User: The target is an MGMT family protein from Solirubrobacterales: MAGSANDARIRAQVLDIVRRLQVGRLTTHQAIGDELDVPARYVAYILSREDDPAVPVHRVVREDGSVGGGRRAAALRGALQVEGVPLDDRGRVTDLATRFERPVLDAESRADPATPPERSPLPER

The starting nanobody, numbered sequentially along its chain, is: QVQLQESGGGLVQPGGSLRLSCIASGRTPDIGSVGWFRQVPGKERTFVSGIKWIEGTTYYVNSVKGRFTISRDRAKNTVYLQMNSLKPEDTAVYYCAALDRINHRLYWGQGTQVTVSS

Predicted structure:
Amino acid sequence: MAGSANDARIRAQVLDIVRRLQVGRLTTHQAIGDELDVPARYVAYILSREDDPAVPVHRVVREDGSVGGGRRAAALRGALQVEGVPLDDRGRVTDLATRFERPVLDAESRADPATPPERSPLPER
Amino acid sequence: QVQLQESGGGLVQPGGSLRLSCIASGRTPDIGSVGWFRQVPGKERTFVSGIKWIEGTTYYVNSVKGRFTISRDRAKNTVYLQMNSLKPEDTAVYYCAALDRINHRLYWGQGTQVTVSS
């Protein structure tokens, strides 16, 4: 497949993982990157550019519990805090391990042989 | 969009009390959580206390535990912060913020000044 088709698939998978995170549950750019076999920086890039406000990007943090930098960082920290996620004086989540959800692609997303041939998660538009 | 209006700030002596209110209007059915933040000039806005709108679960930073109480009245679309045993270091502009549970945007009020001084 062409690189742009693979990029679109990876973006869709990242957003699908993030949309399923519930209030008080967190994951990391690195964990998503490990699951999808892409660099954590690419996951961070995808989420930094996401315009859909229904995607809870604040629930994805760095491995040390910090949010990404840039102009959105204060808003992301505030969203975590009002959801009850504690931060230390440096703005890092202090209980990440207890809130952590490992992202998992289901067997159908990875290529399930029992699934019909049209298994793309992105239908043609 | 949800709109927030704080009130109840003022000048009070150390050891005194104030009650802040934050009235939400507009499309308030989407509120998931509400928090109070405070800001001293030249510093970043910092979290003070929060409450989950439906469940009523509350959170506090350590420096205000036992002195501040957050509560909400869903019928009035209002969140309160009862501040007791006030100290000079509590002096700040206090902001309420509501997190929309659907679009995950954090909406801010305009702030209300609290000054604790002799």

All structures and statements about binding here come from computation, not from experiment.

What does Tyr59→Ser/Ile102→Val do to the nanobody?

Model: It is predicted to weaken binding. In CDR2, Tyr59 lies against the target's Glu83 and Gly84, whereas the small serine only grazes Gln81 and Gly84. Position 102 in CDR3 skims the target's Pro53 and Ala54 with either side chain. Losing the ring is the likelier cause, though the substitutions are not separated.

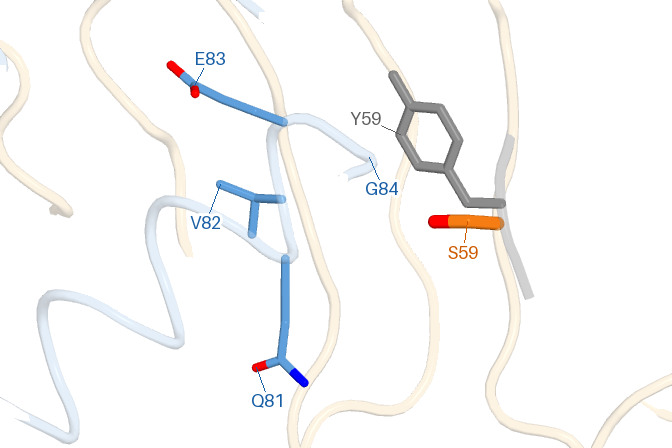
Tyr59→Ser beside target residues Gln81 to Gly84, with the old side chain gray, the new one orange and the target's residues blue. Each close-up shows one of several predicted models, with close polar atoms joined by dashes; a bond that most other predictions lack is treated as absent in the text.

User: How about Tyr59→Met/Arg105→Tyr?

Model: This mutant is much less likely to bind, by the model, and cannot be placed reliably on the target. Arg105 in CDR3 has no consistent contact to lose. Flexible methionine may be a poor replacement for the flat ring against the target's Glu83 and Gly84, but either substitution could be responsible.

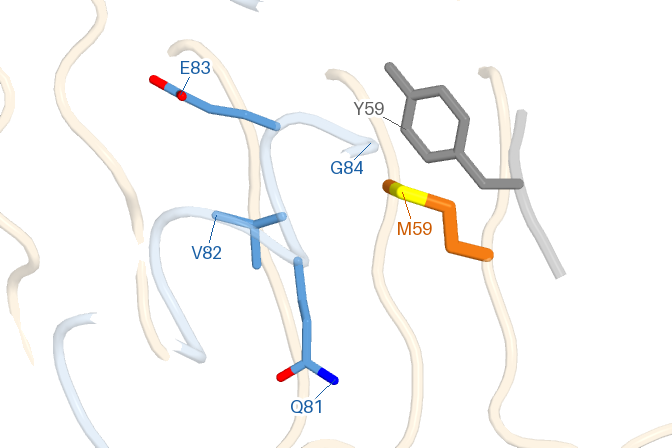
Tyr59→Met with the target's Gln81, Val82, Glu83 and Gly84.

User: And Gly35→Ser/Asn103→Ile?

Model: The pair is expected to reduce affinity sharply. In the parent, Gly35 of CDR1 brushes the target's Val82, and Asn103 of CDR3 rests on its Pro53. Serine might crowd the first spot, or isoleucine might fit the second badly, but the mutant's position is too uncertain to tell.

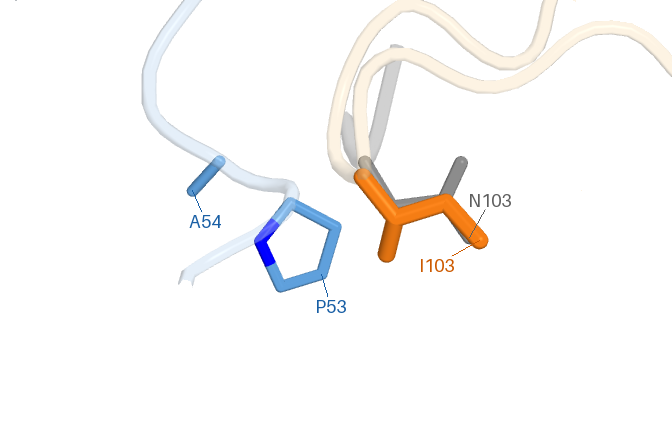
Asn103→Ile, overlaid on the parent's pose, near the target's Pro53 and Ala54.

User: What happens with Tyr59→Lys alone?

Model: It is predicted to weaken binding greatly, and no dependable complex emerges. Here the loss belongs to position 59 alone. Lysine might seem a good partner for the target's Glu83, but a positive charge apparently cannot replace the broad surface of tyrosine.

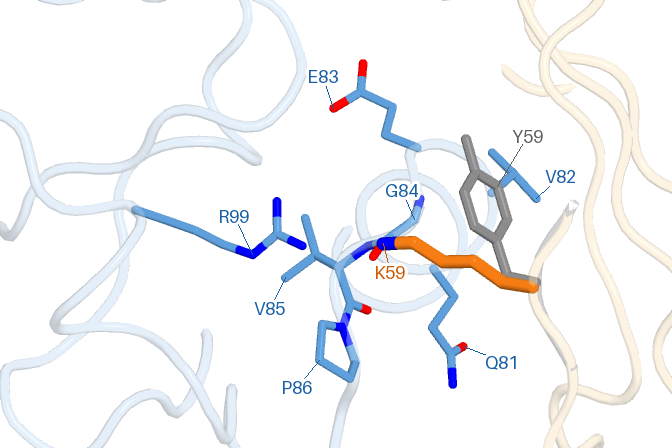
Tyr59→Lys, overlaid on the parent's pose, with the target's Gln81 to Pro86 and Arg99.

User: What about Lys52→Glu/Tyr59→Leu?

Model: The model makes binding far less likely and settles on no clear arrangement. Lys52 in CDR2 lightly touches the target's Val23 and Glu83, so glutamate could bring like charges together. Leucine keeps position 59 hydrophobic but gives up the ring. Either change, or both, may matter.

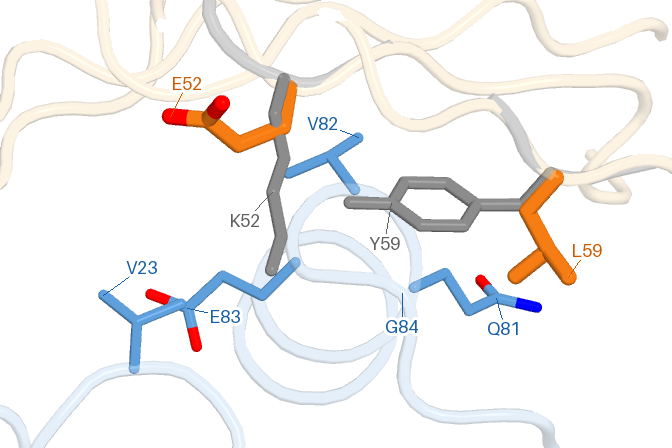
Lys52→Glu/Tyr59→Leu, overlaid on the parent's pose, with the target's Val23 and Gln81 to Gly84.

User: How does Ser33→Ala/Asn103→Ser fare?

Model: A large drop in affinity is expected, with the docking left uncertain. Ser33 in CDR1 sits against the target's Val82 and hydrogen-bonds to its backbone, and alanine has no hydroxyl for such a bond. Shortening Asn103 may also cost contact with the target's Pro53, so the blame cannot be assigned.

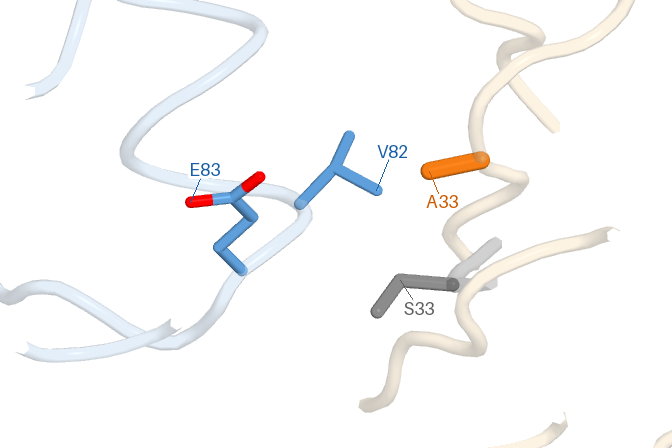
Ser33→Ala beside the target's Val82 and Glu83.

User: And Leu99→Met/His104→Ser, both in CDR3?

Model: Together they are predicted to weaken binding severely, leaving no trustworthy pose. The parent's Leu99 nestles against the target's Ala79, Val82 and Glu83. His104 hydrogen-bonds to the backbone of the target's Pro53 and contacts Ala54, Pro56 and His58. Serine probably cannot span that patch, and methionine may fit less snugly than leucine, but neither is tested alone.

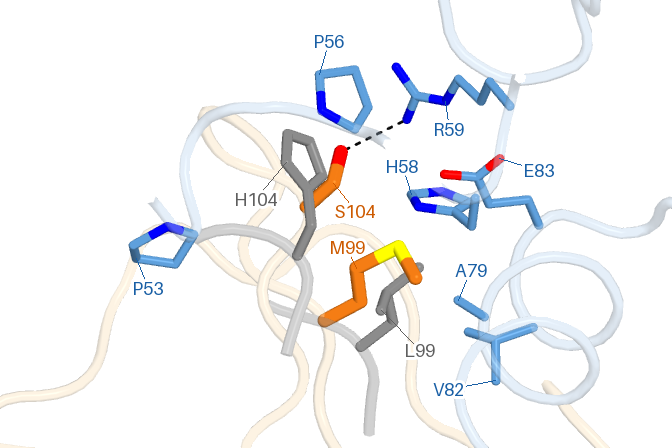
Leu99→Met/His104→Ser among the target's Pro53, Pro56, His58, Arg59, Ala79, Val82 and Glu83.

User: What does Gly32→Leu do?

Model: It is expected to enhance affinity. Gly32 in CDR1 makes no lasting contact, while leucine reaches the target's Val23, a natural hydrophobic partner. The nanobody's Tyr59 also gains contact with the target's Val82 and a hydrogen bond to its backbone. Both the added nonpolar contact and that adjustment plausibly help. This mutant becomes the parent.

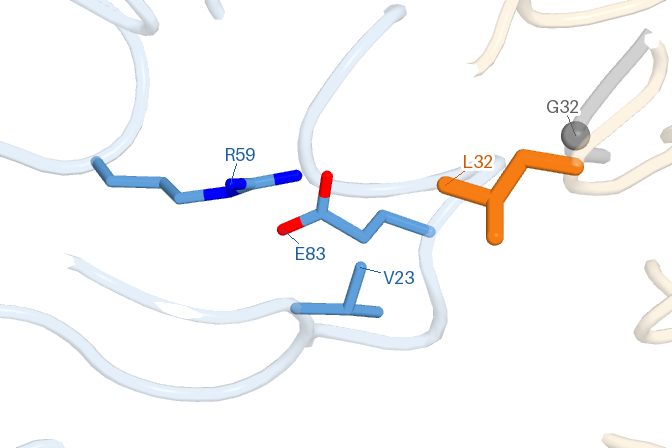
Gly32→Leu with the target's Val23, Arg59 and Glu83.

User: What comes of Tyr59→Gln/Arg105→Asp on that parent?

Model: Binding is predicted to weaken substantially. Glutamine keeps contact with the target's Gly84 but loses Val82, Glu83 and the hydrogen bond, and the nanobody's Leu99 slips off Val82 too. Position 105 touches the target's Pro53 as either arginine or aspartate, and His104 gains a backbone-to-backbone hydrogen bond with that proline. The losses around Val82 seem to dominate, although the charge reversal could contribute.

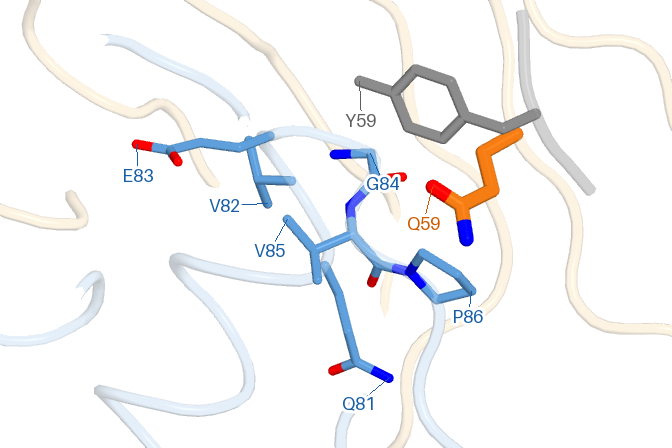
Tyr59→Gln alongside target residues Gln81 to Pro86.

User: What about Leu106→Ser?

Model: By the model, it is far less likely to bind, and its placement is unresolved. Leu106 in CDR3 covers Gly78, Ala79 and Val82 on a target helix. A small polar side chain would presumably leave that nonpolar surface uncovered.

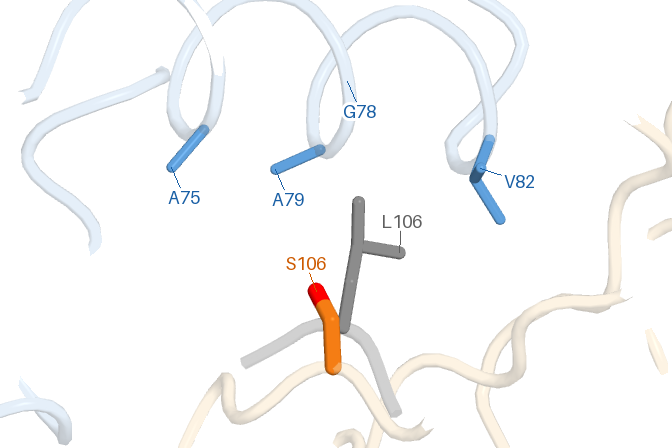
Leu106→Ser, overlaid on the parent's pose, with the target's Ala75, Gly78, Ala79 and Val82.

User: And Leu106→Pro?

Model: This too is expected to reduce affinity heavily, again without a reliable complex. Proline is nonpolar, but it is short and constrains the backbone. Taken with serine, it suggests that the position needs leucine's hydrophobic reach toward the helix.

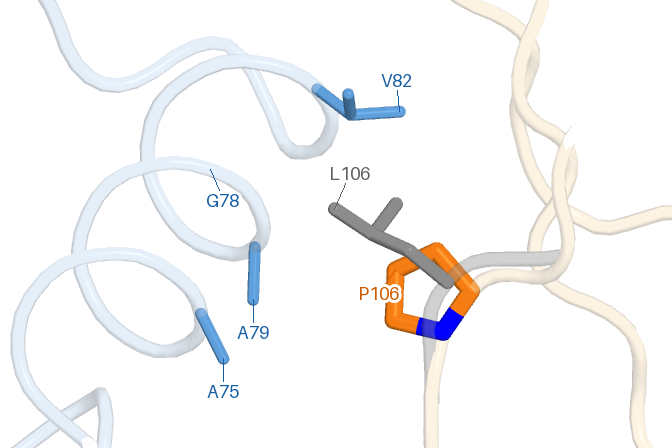
Leu106→Pro, overlaid on the parent's pose, with the target's Ala75, Gly78, Ala79 and Val82.

User: How does Thr57→Ser turn out?

Model: It is predicted to strengthen binding. This CDR2 position loses a methyl group, but neither side chain touches the target consistently, so the contacts do not explain the gain. The substitution is carried forward into the parent.

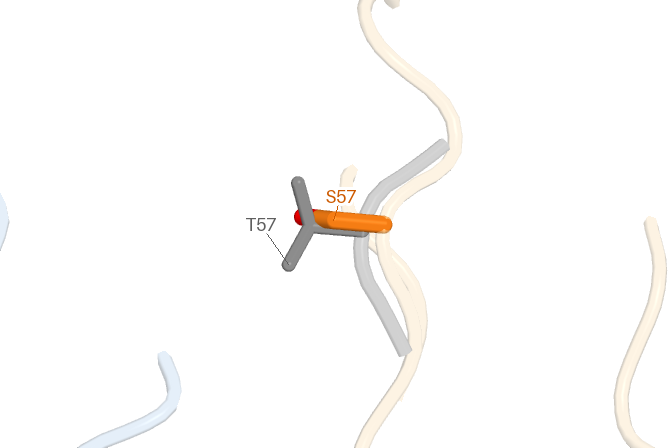
Thr57→Ser, with no target residue close enough to be drawn.

User: What about Thr58→Ser/Asn103→Thr?

Model: The model rates this mutant more likely to bind, and it becomes the parent. Position 58 in CDR2 has no stable contact before or after, and Thr103 leans on the target's Pro53 as asparagine does. The contacts offer no clear reason, and neither substitution can be credited alone. Position 103 evidently tolerates some change, so the earlier losses with isoleucine and serine may owe something to their accompanying substitutions.

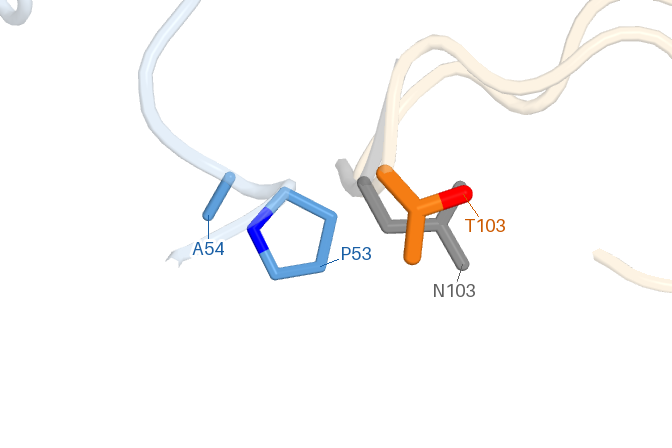
Asn103→Thr next to the target's Pro53 and Ala54.

User: And Ser33→Thr/Tyr59→Glu?

Model: The expected reduction in affinity is large, and no convincing binding mode is found. Both parent residues contact the target's Val82 and hydrogen-bond to its backbone. Threonine keeps a hydroxyl but adds bulk, while glutamate removes the ring and puts negative charge near the target's Glu83. Either could disturb the site.

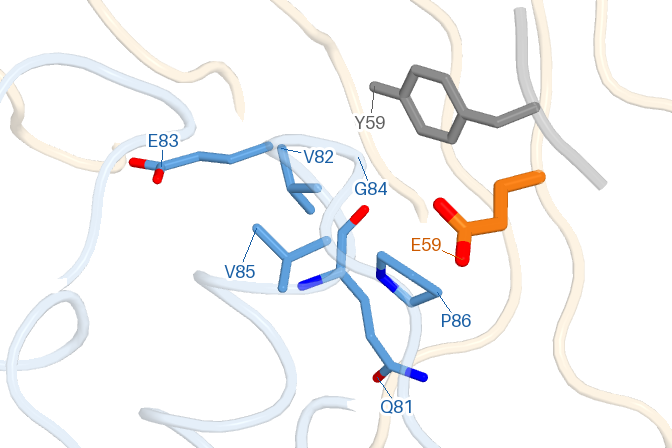
Tyr59→Glu with target residues Gln81 to Pro86.

User: What does Tyr59→Arg do?

Model: It is predicted to weaken binding markedly. Arginine makes only glancing contact with the target's Gln81, giving up tyrosine's hydrogen bond and its hold on Val82, Glu83 and Gly84. The nanobody's Lys52 also loses contact with Glu83. As with lysine, a long cationic side chain seems unable to stand in for the ring.

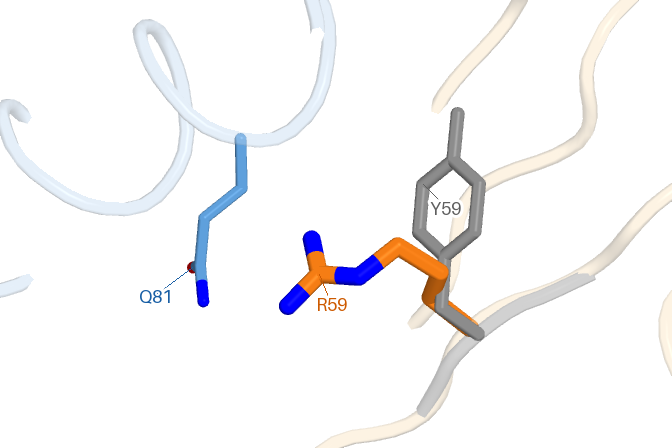
Tyr59→Arg near the target's Gln81, with the parent overlaid on the mutant's pose.

User: Which design is best overall, and what does this target want from a binder?

Model: The best carries Gly32→Leu/Thr57→Ser/Thr58→Ser/Asn103→Thr. It is predicted to bind far more strongly than the starting nanobody, with a confidently modelled interface.

Its sequence is: QVQLQESGGGLVQPGGSLRLSCIASGRTPDILSVGWFRQVPGKERTFVSGIKWIEGSSYYVNSVKGRFTISRDRAKNTVYLQMNSLKPEDTAVYYCAALDRITHRLYWGQGTQVTVSS

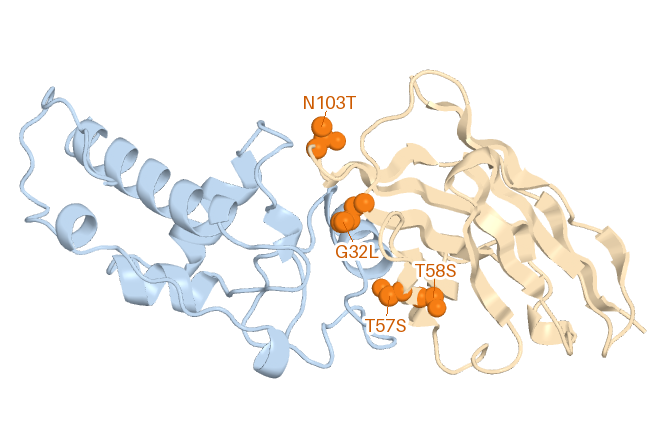
The whole final complex, with the target pale blue, the nanobody pale orange and side chains that differ from the start shown as orange spheres.

The predictions favor enclosing the target's helix around Val82. The nanobody's Leu99 and Leu106, with framework Phe37 and Phe47, supply hydrophobic cover, while Ser33 and Tyr59 hydrogen-bond to Val82's backbone. Lys52 lies against the target's Glu83, and framework Glu44 forms a salt bridge with its Arg77, though that pairing is never varied.

On the neighbouring target loops, the model favors hydrophobic Leu32 against Val23. It also places Thr103 on Pro53 and has His104 hydrogen-bonding to Ala54's backbone while touching Pro56 and His58. The best design has serine at 57 and 58, for reasons the contacts leave open.

Above all, the predictions favor keeping Tyr59 and Leu106. Every mutant replacing that tyrosine fares worse, although no other aromatic residue is tried, and serine or proline at 106 is strongly disfavored. Changes to the nanobody's Ser33, Gly35, Lys52, Leu99 and His104 also call for caution, with the caveat that each appears only as part of a pair.